Designing a minibinder against lipoprotein LpqH

The target is LpqH, a lipoprotein from Mycolicibacterium. The binding site is a face of beta strands with adjoining loops, and the binder is a helical protein of 85 residues.

Target sequence: MNKLLLTVCATGTMLVAGCSGGGASETDALKLGDTDLGPVSSVSCSTDDGLTTITIDAAEKTVVKVTEEEEPTVRSVHIGEVGSSDRALVFIDAVSATGPEVTHQDRRYTIKGTGLGTSGDANQPVDTTFEIDVTCPK

Starting binder sequence: HFMRLQRRTKRLGERLLRELKRIKRKYPGDYRRIKREIKRAAEEAVREFNRMLSEFLRLTGDEELGREAEGMYKTYLLIPFQAIA

This is the structural model for those sequences.
């Protein structure tokens, strides 16, 4: 019971401190088709040259690129890693006729649409819905 | 025949990735031009794949393996886009 001090304080304090440094909101959500990929463990957002990159850690790592316009446009979405994961999805604005619906209010993004995903039954891409509802940390 | 189609499709994806990177570097800040050029490059890659698939089907007649090859094509062409996204 004695040497666990290093384990207790290190793990406990790290967990508490980590909650604020790039954490996730309990309302954060990520869906691929009918599959819930939550819980979301981390959200980070960075903006460069008018383009915001949202990086989401969950059951599959997810990256969204969205414009910083009054009416935002999604430039890309990728869920998981195409070619490596059974559960992956890609949306690319440059080669799509229609894009996801996006709502950006304060620090919260809600993004819903369809991309090319892999199914668990076949290793062939199929149109797959996705939903992303996350809040960028301060 | 199938393994040859697979290798050529992978090389097509690698060439596409290089072209997409070149387009982004050539027109910095001009997303409308970048988008147009990316769409053109994607359409050319699709046409090249369709020619290769048509030849495969003509030589083999294997419709089921042709559908598998089409799935691989979509995957091999998605990777370049994910990499530059």
């Amino acid at each position: 019971m004695n040497k666990l001090l290093l384990t207790v304080c290190a793990t406990g304090t790290m967990l508490v401190a980590g909650c604020s440094g790039g954490g996730a909101s309990e309302t954060d959500a990520l869906k691929l088709g009918d599959t819930d990929l939550g819980p979301v463990s981390s959200v980070s957002c960075s903006t460069d040259d008018g383009l915001t990159t949202i990086t989401i850690d969950a059951a599959e790592k997810t990256v969204v690129k969205v414009t910083e316009e009054e009416e935002p446009t999604v430039r890309s979405v990728h869920i998981g890693e195409v070619g490596s994961s059974d559960r992956a999805l890609v949306f690319i604005d440059a080669v799509s006729a229609t894009g996801p619906e996006v709502t950006h209010q304060d620090r919260r993004y809600t993004i819903k649409g369809t991309g090319l995903g892999t199914s668990g039954d076949a290793n062939q891409p199929v149109d797959t819905t996705f939903e992303i509802d996350v809040t960028c940390p301060k | 025949h199938f393994m040859r189609l697979q290798r050529r499709t992978k090389r097509l994806g690698e060439r596409l990735l290089r072209e997409l990177k070149r387009i982004k570097r050539k027109y910095p800040g001009d997303y409308r031009r970048i988008k147009r050029e990316i769409k053109r490059a994607a359409e050319e890659a699709v046409r090249e794949f369709n020619r290769m698939l048509s030849e495969f089907l003509r030589l083999t007649g294997d419709e089921e393996l042709g559908r598998e090859a089409e799935g691989m094509y979509k995957t091999y062409l998605l990777i370049p886009f994910q990499a530059i996204a």

The strands of the target site carry the hydrophobic Val90, Ile92 and Leu116, along with Lys65, Arg75 and His78. Its loops supply Val82, the stretch from Asp93 to Ser96, and Asn123 to Pro125. The binder approaches with its second and third helices. Each round makes substitutions in the parent, the best binder so far, and compares the variant with it. Every structure here, and every gain, loss or tie, is a computational estimate rather than a measurement.

What happens with K35E+I38R+L78V? On the binder's second helix, Lys35 forms a salt bridge with the target's Asp93, and both Lys35 and Ile38 lie against its Ala94. Leu78, on the third helix, nestles among the target's Val82, Val90, Leu116 and Pro125. The variant is predicted to bind worse, and it has no reliable pose. Glutamate could repel Asp93, arginine brings charge to a nonpolar contact, and valine has less reach than leucine, but their effects cannot be separated.

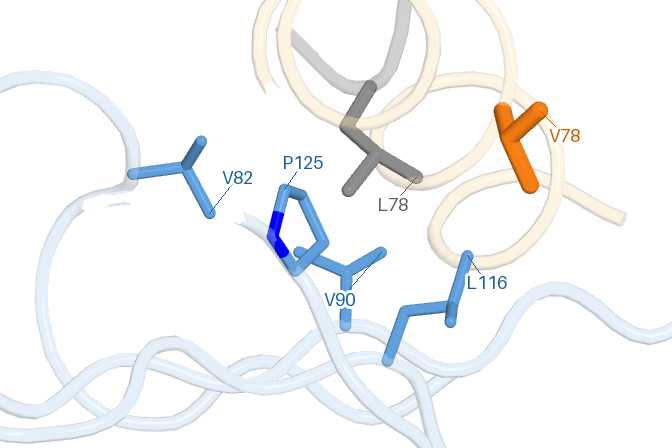
L78V laid onto the parent's pose near the target's Val82, Val90, Leu116 and Pro125, with the old side chain in gray, the new one in orange and target residues in blue. These views use one predicted model apiece and draw its polar contacts as dashes; the description keeps to bonds found in a majority of the models.

How does Y31F fare? Tyr31, on the binder's second helix, rests against the target's Arg75 and hydrogen bonds to its Asp93. The substitution is expected to reduce affinity, and the placement of the binder becomes uncertain. Phenylalanine keeps the ring and lacks only the hydroxyl, which suggests that the bond to Asp93 matters.

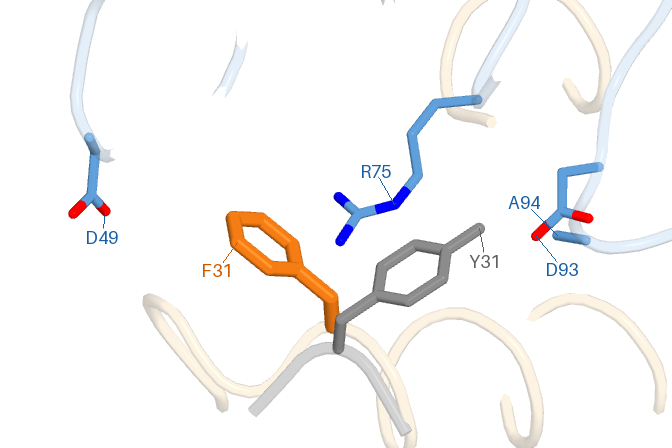
Y31F laid onto the parent's pose, with the target's Arg75, Asp93 and Ala94.

What does P28R+K39R do? The binder's Pro28 sits in a loop with no lasting target contact, while Lys39, on the second helix, only grazes the target's Ala94. This pair is predicted to bind better and becomes the parent. Arg28 makes no steady contact either, but Arg39 hydrogen bonds to the backbone of Ala94. Arginine's long reach and multiple donors suit exposed loop carbonyls, making it the likelier contributor, though neither substitution is tested alone.

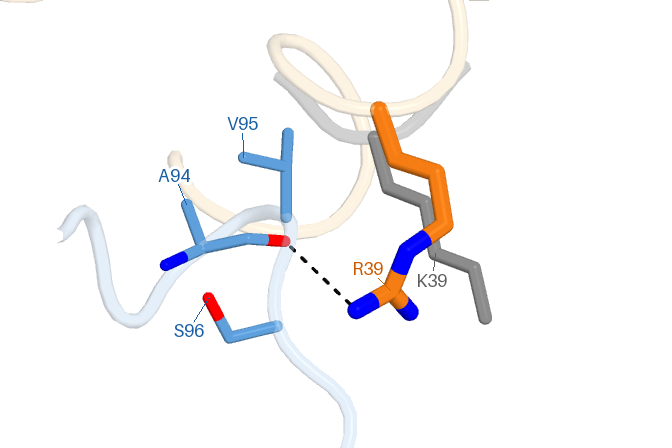
K39R beside the target's Ala94, Val95 and Ser96.

What about Y31L? In the new parent, the binder's Tyr31 still touches the target's Arg75 and bonds to Asp93. A large reduction in affinity is expected, and no dependable pose emerges. Leucine has neither the hydroxyl nor the flat ring that can lie along an arginine, so both features probably help here.

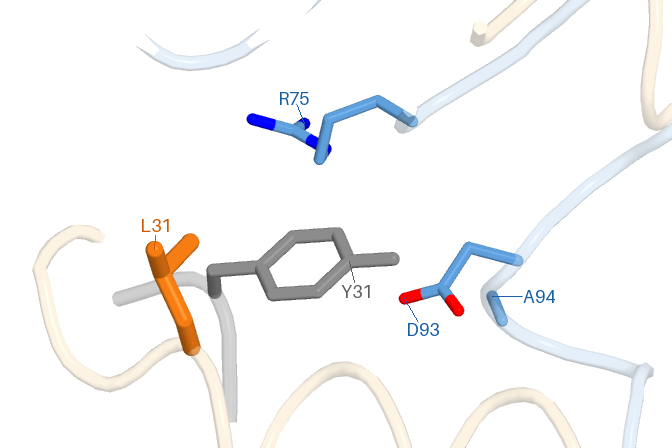
Y31L with the target's Arg75, Asp93 and Ala94.

Where does R39I+R67N+F81W lead? The binder's Arg39 bonds to the target's Ala94 backbone. On the third helix, the backbone of Arg67 bonds to the target's Gln124, and Phe81 covers its Ile92 and Val95. The combination is predicted to bind far worse, with no trustworthy pose. Isoleucine cannot make arginine's side-chain hydrogen bond, and tryptophan may be too bulky, although any of the substitutions could be responsible.

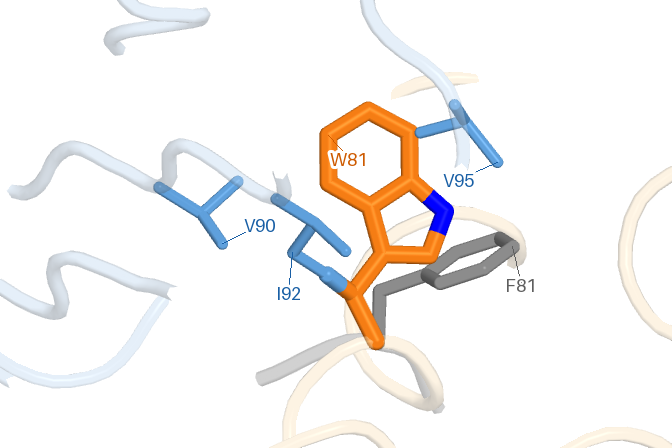
F81W with the target's Val90, Ile92 and Val95.

Does R33K make a difference? Arg33 is on the binder's second helix and has no regular partner on the target. Predicted affinity is about the same, so the parent is kept. Lys33 also stays clear of the target, and it preserves the charge. The pose shifts, losing the hydrogen bonds from the binder's Arg67 and Thr75 to the target's Gln124 and Asn123, respectively, which suggests these bonds are dispensable.

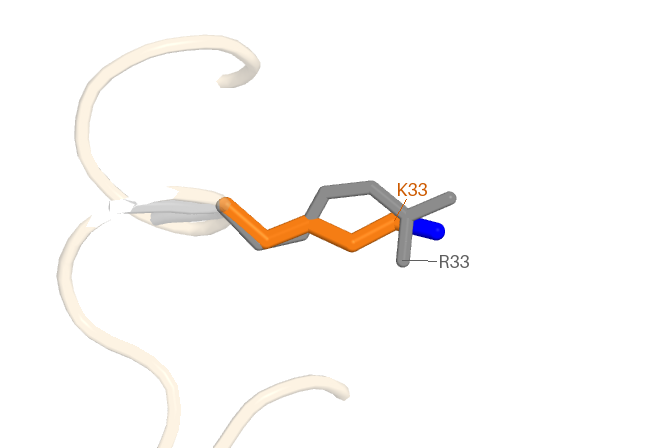
R33K with the parent laid onto the new pose and no target residue near enough to draw.

How does the interface respond to L78F? The binder's Leu78 lies against the target's Val82, Leu116 and Pro125 in this parent. The substitution is expected to reduce affinity sharply, and the binder cannot be placed with confidence. Both side chains are hydrophobic, so shape is the likely issue: a rigid ring may not fit where branched leucine does.

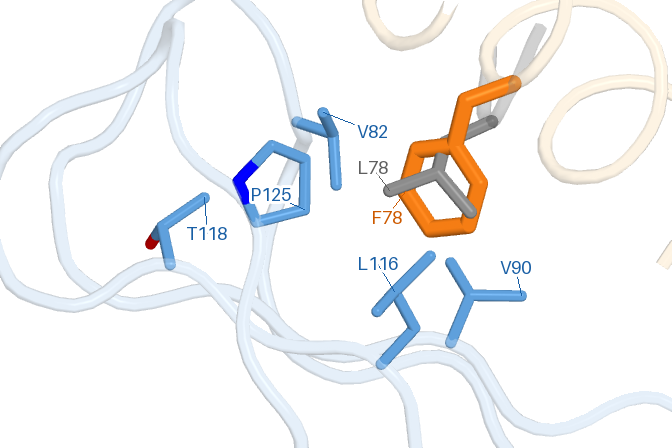
L78F among the target's Val82, Val90, Leu116, Thr118 and Pro125.

What comes of R39K+K74L+A85V? The binder's Arg39 bonds to the target's Ala94 backbone, Lys74 on the third helix leans on the target's Pro125, and the terminal Ala85 bonds through its backbone to the target's Lys65. Binding is predicted to be much worse, and the pose is unresolved. Restoring lysine at 39 probably gives up the bond gained earlier, but the other two substitutions may also contribute.

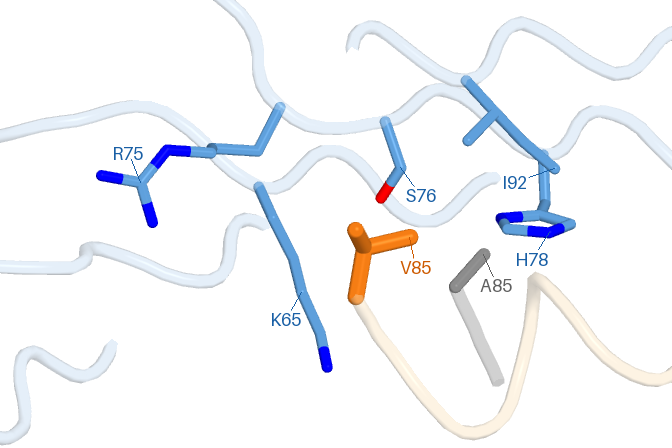
A85V near the target's Lys65, Arg75, Ser76, His78 and Ile92.

What follows from A42Y+G71A+P80I? Ala42, on the binder's second helix, just brushes the target's Val95. On the third helix, Gly71 skims the target's Asn123 to Pro125, and Pro80 has no steady contact. Together the substitutions are expected to enhance affinity greatly, and this variant becomes the parent.

Tyr42 now lies against the target's Val95 and Ala71 against its Gln124, while Ile80 makes no lasting contact. The binder's Leu78 and Phe81 both pick up the target's Val90, and Arg39 adds a bond to the Asp93 backbone, although the bonds from Arg67 and Thr75 disappear. Glycine and proline both tend to destabilize helices, so replacing them may steady the third helix and seat its hydrophobic face better.

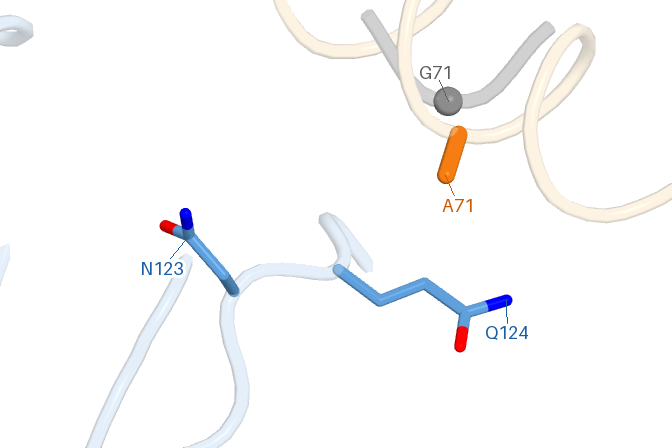
G71A beside the target's Asn123 and Gln124.

What is the effect of Y31R+Y42L+L78A? The binder's Tyr31 meets the target's Arg75 and Asp93, Tyr42 meets its Val95, and Leu78 fills the patch formed by Val82, Val90, Leu116 and Pro125. This variant is predicted to bind far worse and has no convincing pose. Arg31 would put a positive charge beside the target's Arg75, and Ala78 would leave the patch largely unfilled. Either is a plausible cause, and the role of Leu42 is unknown.

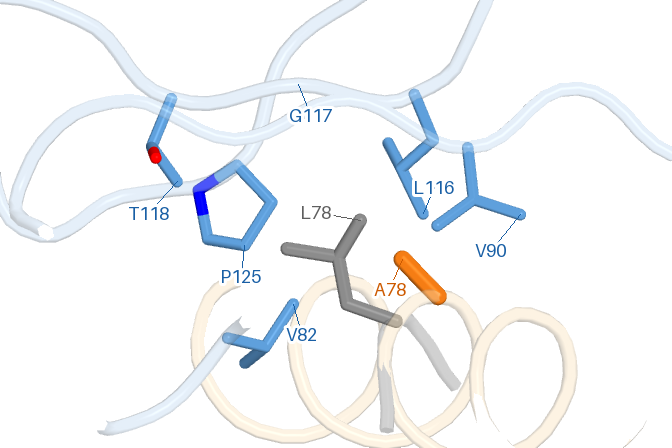
L78A laid onto the parent's pose, with the target's Val82, Val90, Leu116 and Pro125.

How does L77W+F81W turn out? On the binder's third helix, Leu77 only grazes the target's Leu116, while Phe81 covers its Val90, Ile92 and Val95. Expected affinity falls steeply. Trp77 finds no steady partner, Trp81 touches the same residues as phenylalanine did, and the binder's Arg39 loses its bond to the Asp93 backbone. The contacts explain little, but the added bulk may disturb how the helix sits.

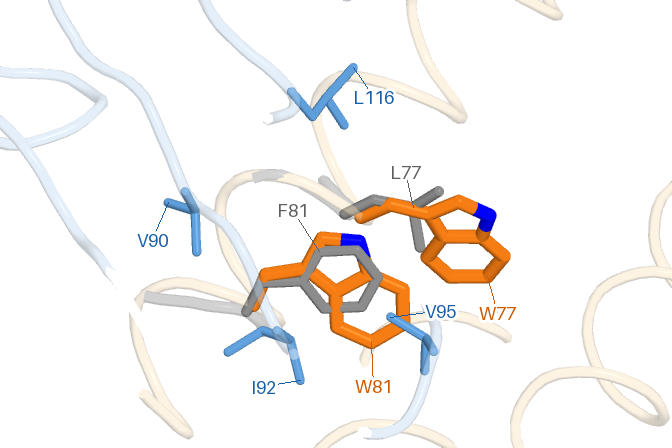
L77W+F81W with the target's Val90, Ile92, Val95 and Leu116.

And what of I38S+A85E? The binder's Ile38 rests on the target's Ala94, and the backbone of Ala85 bonds to its Lys65. The pair is predicted to bind worse. Glu85 does form a salt bridge with Lys65 and lies against the target's His78 and Ile92, while Ser38 still touches Ala94. The binder's Tyr31 and Leu20 also gain contacts with the target's Ala94 and Val95, respectively. However, Arg39 loses its bonds to the backbone of Asp93, Ala94 and Ser96. The smaller serine may let the second helix resettle, at a cost that the new salt bridge does not repay.

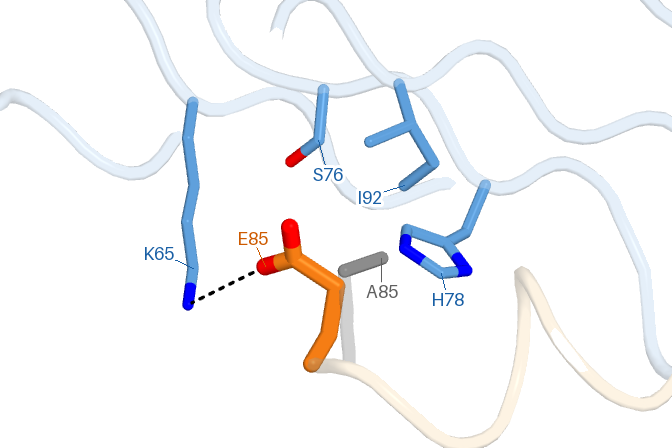
A85E with the target's Lys65, Ser76, His78 and Ile92.

What does Y42S change? The binder's Tyr42 lies against the target's Val95. Affinity is expected to stay about level, and the parent stands. Ser42 hardly reaches Val95, and the binder's Arg39 gives up its bond to the Asp93 backbone. Since the ring can go at little cost, the large gain from A42Y+G71A+P80I probably owes more to the third-helix substitutions.

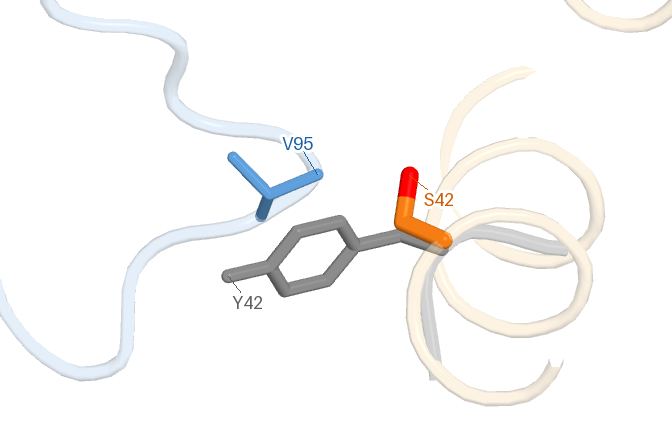
Y42S beside the target's Val95.

How about L78W? The binder's Leu78 sits among the target's Val82, Val90, Leu116 and Pro125. The variant is predicted to bind much worse. Yet Trp78 keeps all those partners, adds the target's Ala88 and Thr118, and hydrogen bonds to the Leu116 backbone. These contacts do not account for the result. As with phenylalanine, a large rigid ring may simply fit poorly, however much it touches.

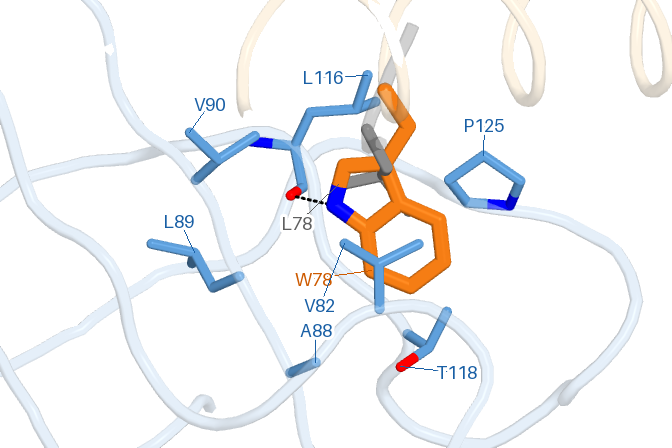
L78W among the target's Val82, Ala88, Val90, Leu116, Thr118 and Pro125.

What results from R39L+L78F+F81Y? The binder's Arg39 bonds to the target backbone at Asp93, Ala94 and Ser96, Leu78 occupies its hydrophobic patch, and Phe81 covers the target's Val90, Ile92 and Val95. These substitutions are expected to reduce affinity greatly, and no reliable pose is found. L78F alone was already damaging in an earlier parent. Removing arginine's donors and placing a hydroxyl on a nonpolar surface may add to the harm.

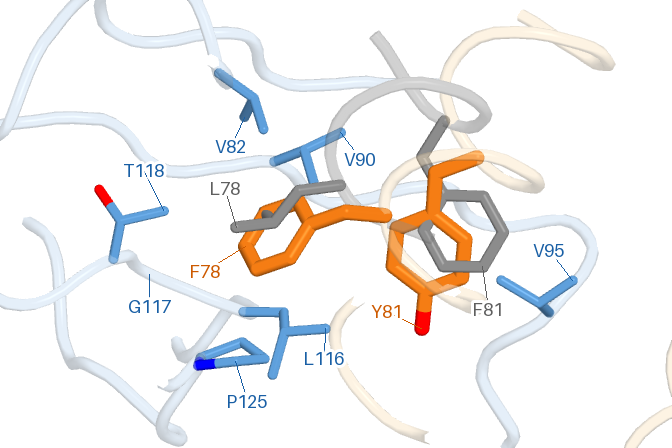
L78F+F81Y with the target's Val82, Val90, Val95, Leu116 and Pro125.

What does F81L do on its own? The binder's Phe81 lies across the target's Val90, Ile92 and Val95. The substitution is expected to enhance affinity, and it is carried forward. Leu81 keeps the same partners, and the binder's Ala85 now reaches the target's His78, though Arg39 loses its bond to the Asp93 backbone. A smaller, more flexible side chain may let the end of the helix settle closer, consistent with the poor showing of variants carrying larger rings here.

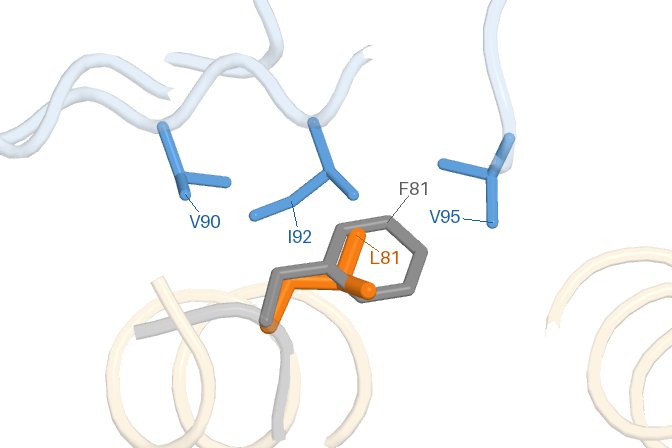
F81L with the target's Val90, Ile92 and Val95.

How does K35M+R39Y compare? The binder's Lys35 pairs with the target's Asp93 and touches Ala94, while Arg39 bonds to the backbone of Ala94 and Ser96. The variant is predicted to bind far worse, with no well-defined pose. Methionine cannot form the salt bridge, and tyrosine is unlikely to reproduce arginine's bonds. Both remove positive charge near Asp93, but their individual costs are unknown.

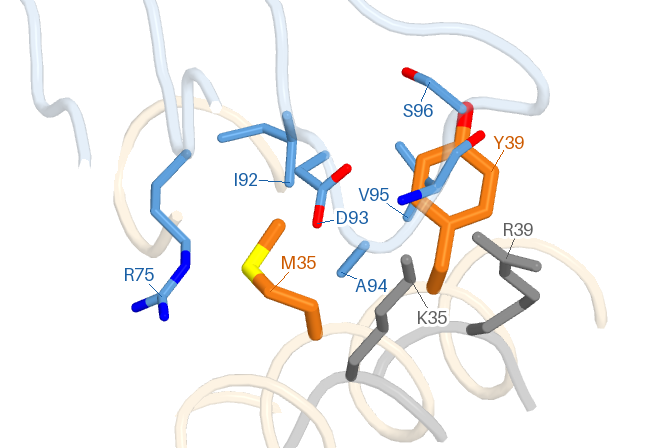
K35M+R39Y laid onto the parent's pose, with the target's Arg75 and Ile92 through Ser96.

The best design overall carries P28R+K39R+A42Y+G71A+P80I+F81L. It is predicted to bind far better than the starting binder, and its interface is modelled with confidence.

Final binder sequence: HFMRLQRRTKRLGERLLRELKRIKRKYRGDYRRIKREIRRAYEEAVREFNRMLSEFLRLTGDEELGREAEAMYKTYLLIILQAIA

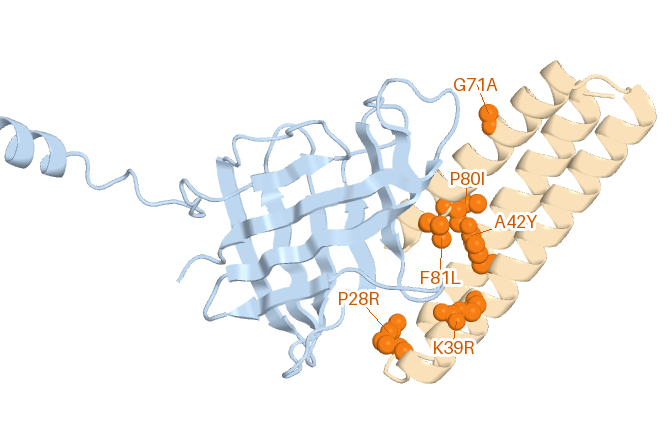
The whole final complex, with the target in pale blue, the binder in pale orange and side chains that differ from the start as orange spheres.

For this target, the predictions favor a binder that offers medium-sized aliphatic side chains to the hydrophobic surface. Leucine is preferred at binder position 78, against the target's Val82, Val90, Leu116 and Pro125, and at 81, against its Val90, Ile92 and Val95. A third helix with Ala71 and Ile80 in place of glycine and proline is also favored. On that helix, Gln82 hydrogen bonds to the target's His78 and nearby backbone, and Lys74 and Ile79 touch its Pro125 and Val82, respectively, though none of these is tested alone.

Around the target's Asp93, the predictions favor hydrogen bond donors and positive charge: the binder's Tyr31 with its hydroxyl, Lys35 for the salt bridge, and Arg39 for the loop backbone, with Ile38 against Ala94. The evidence is most direct for Tyr31, since the others change only in combinations. Binder positions 33 and 42 tolerate the substitutions tried singly. The changes to avoid are aromatic rings or smaller side chains at 78, bulky rings at 81, and loss of the polar groups facing the Asp93 loop. Extra contacts alone are no assurance of better predicted binding.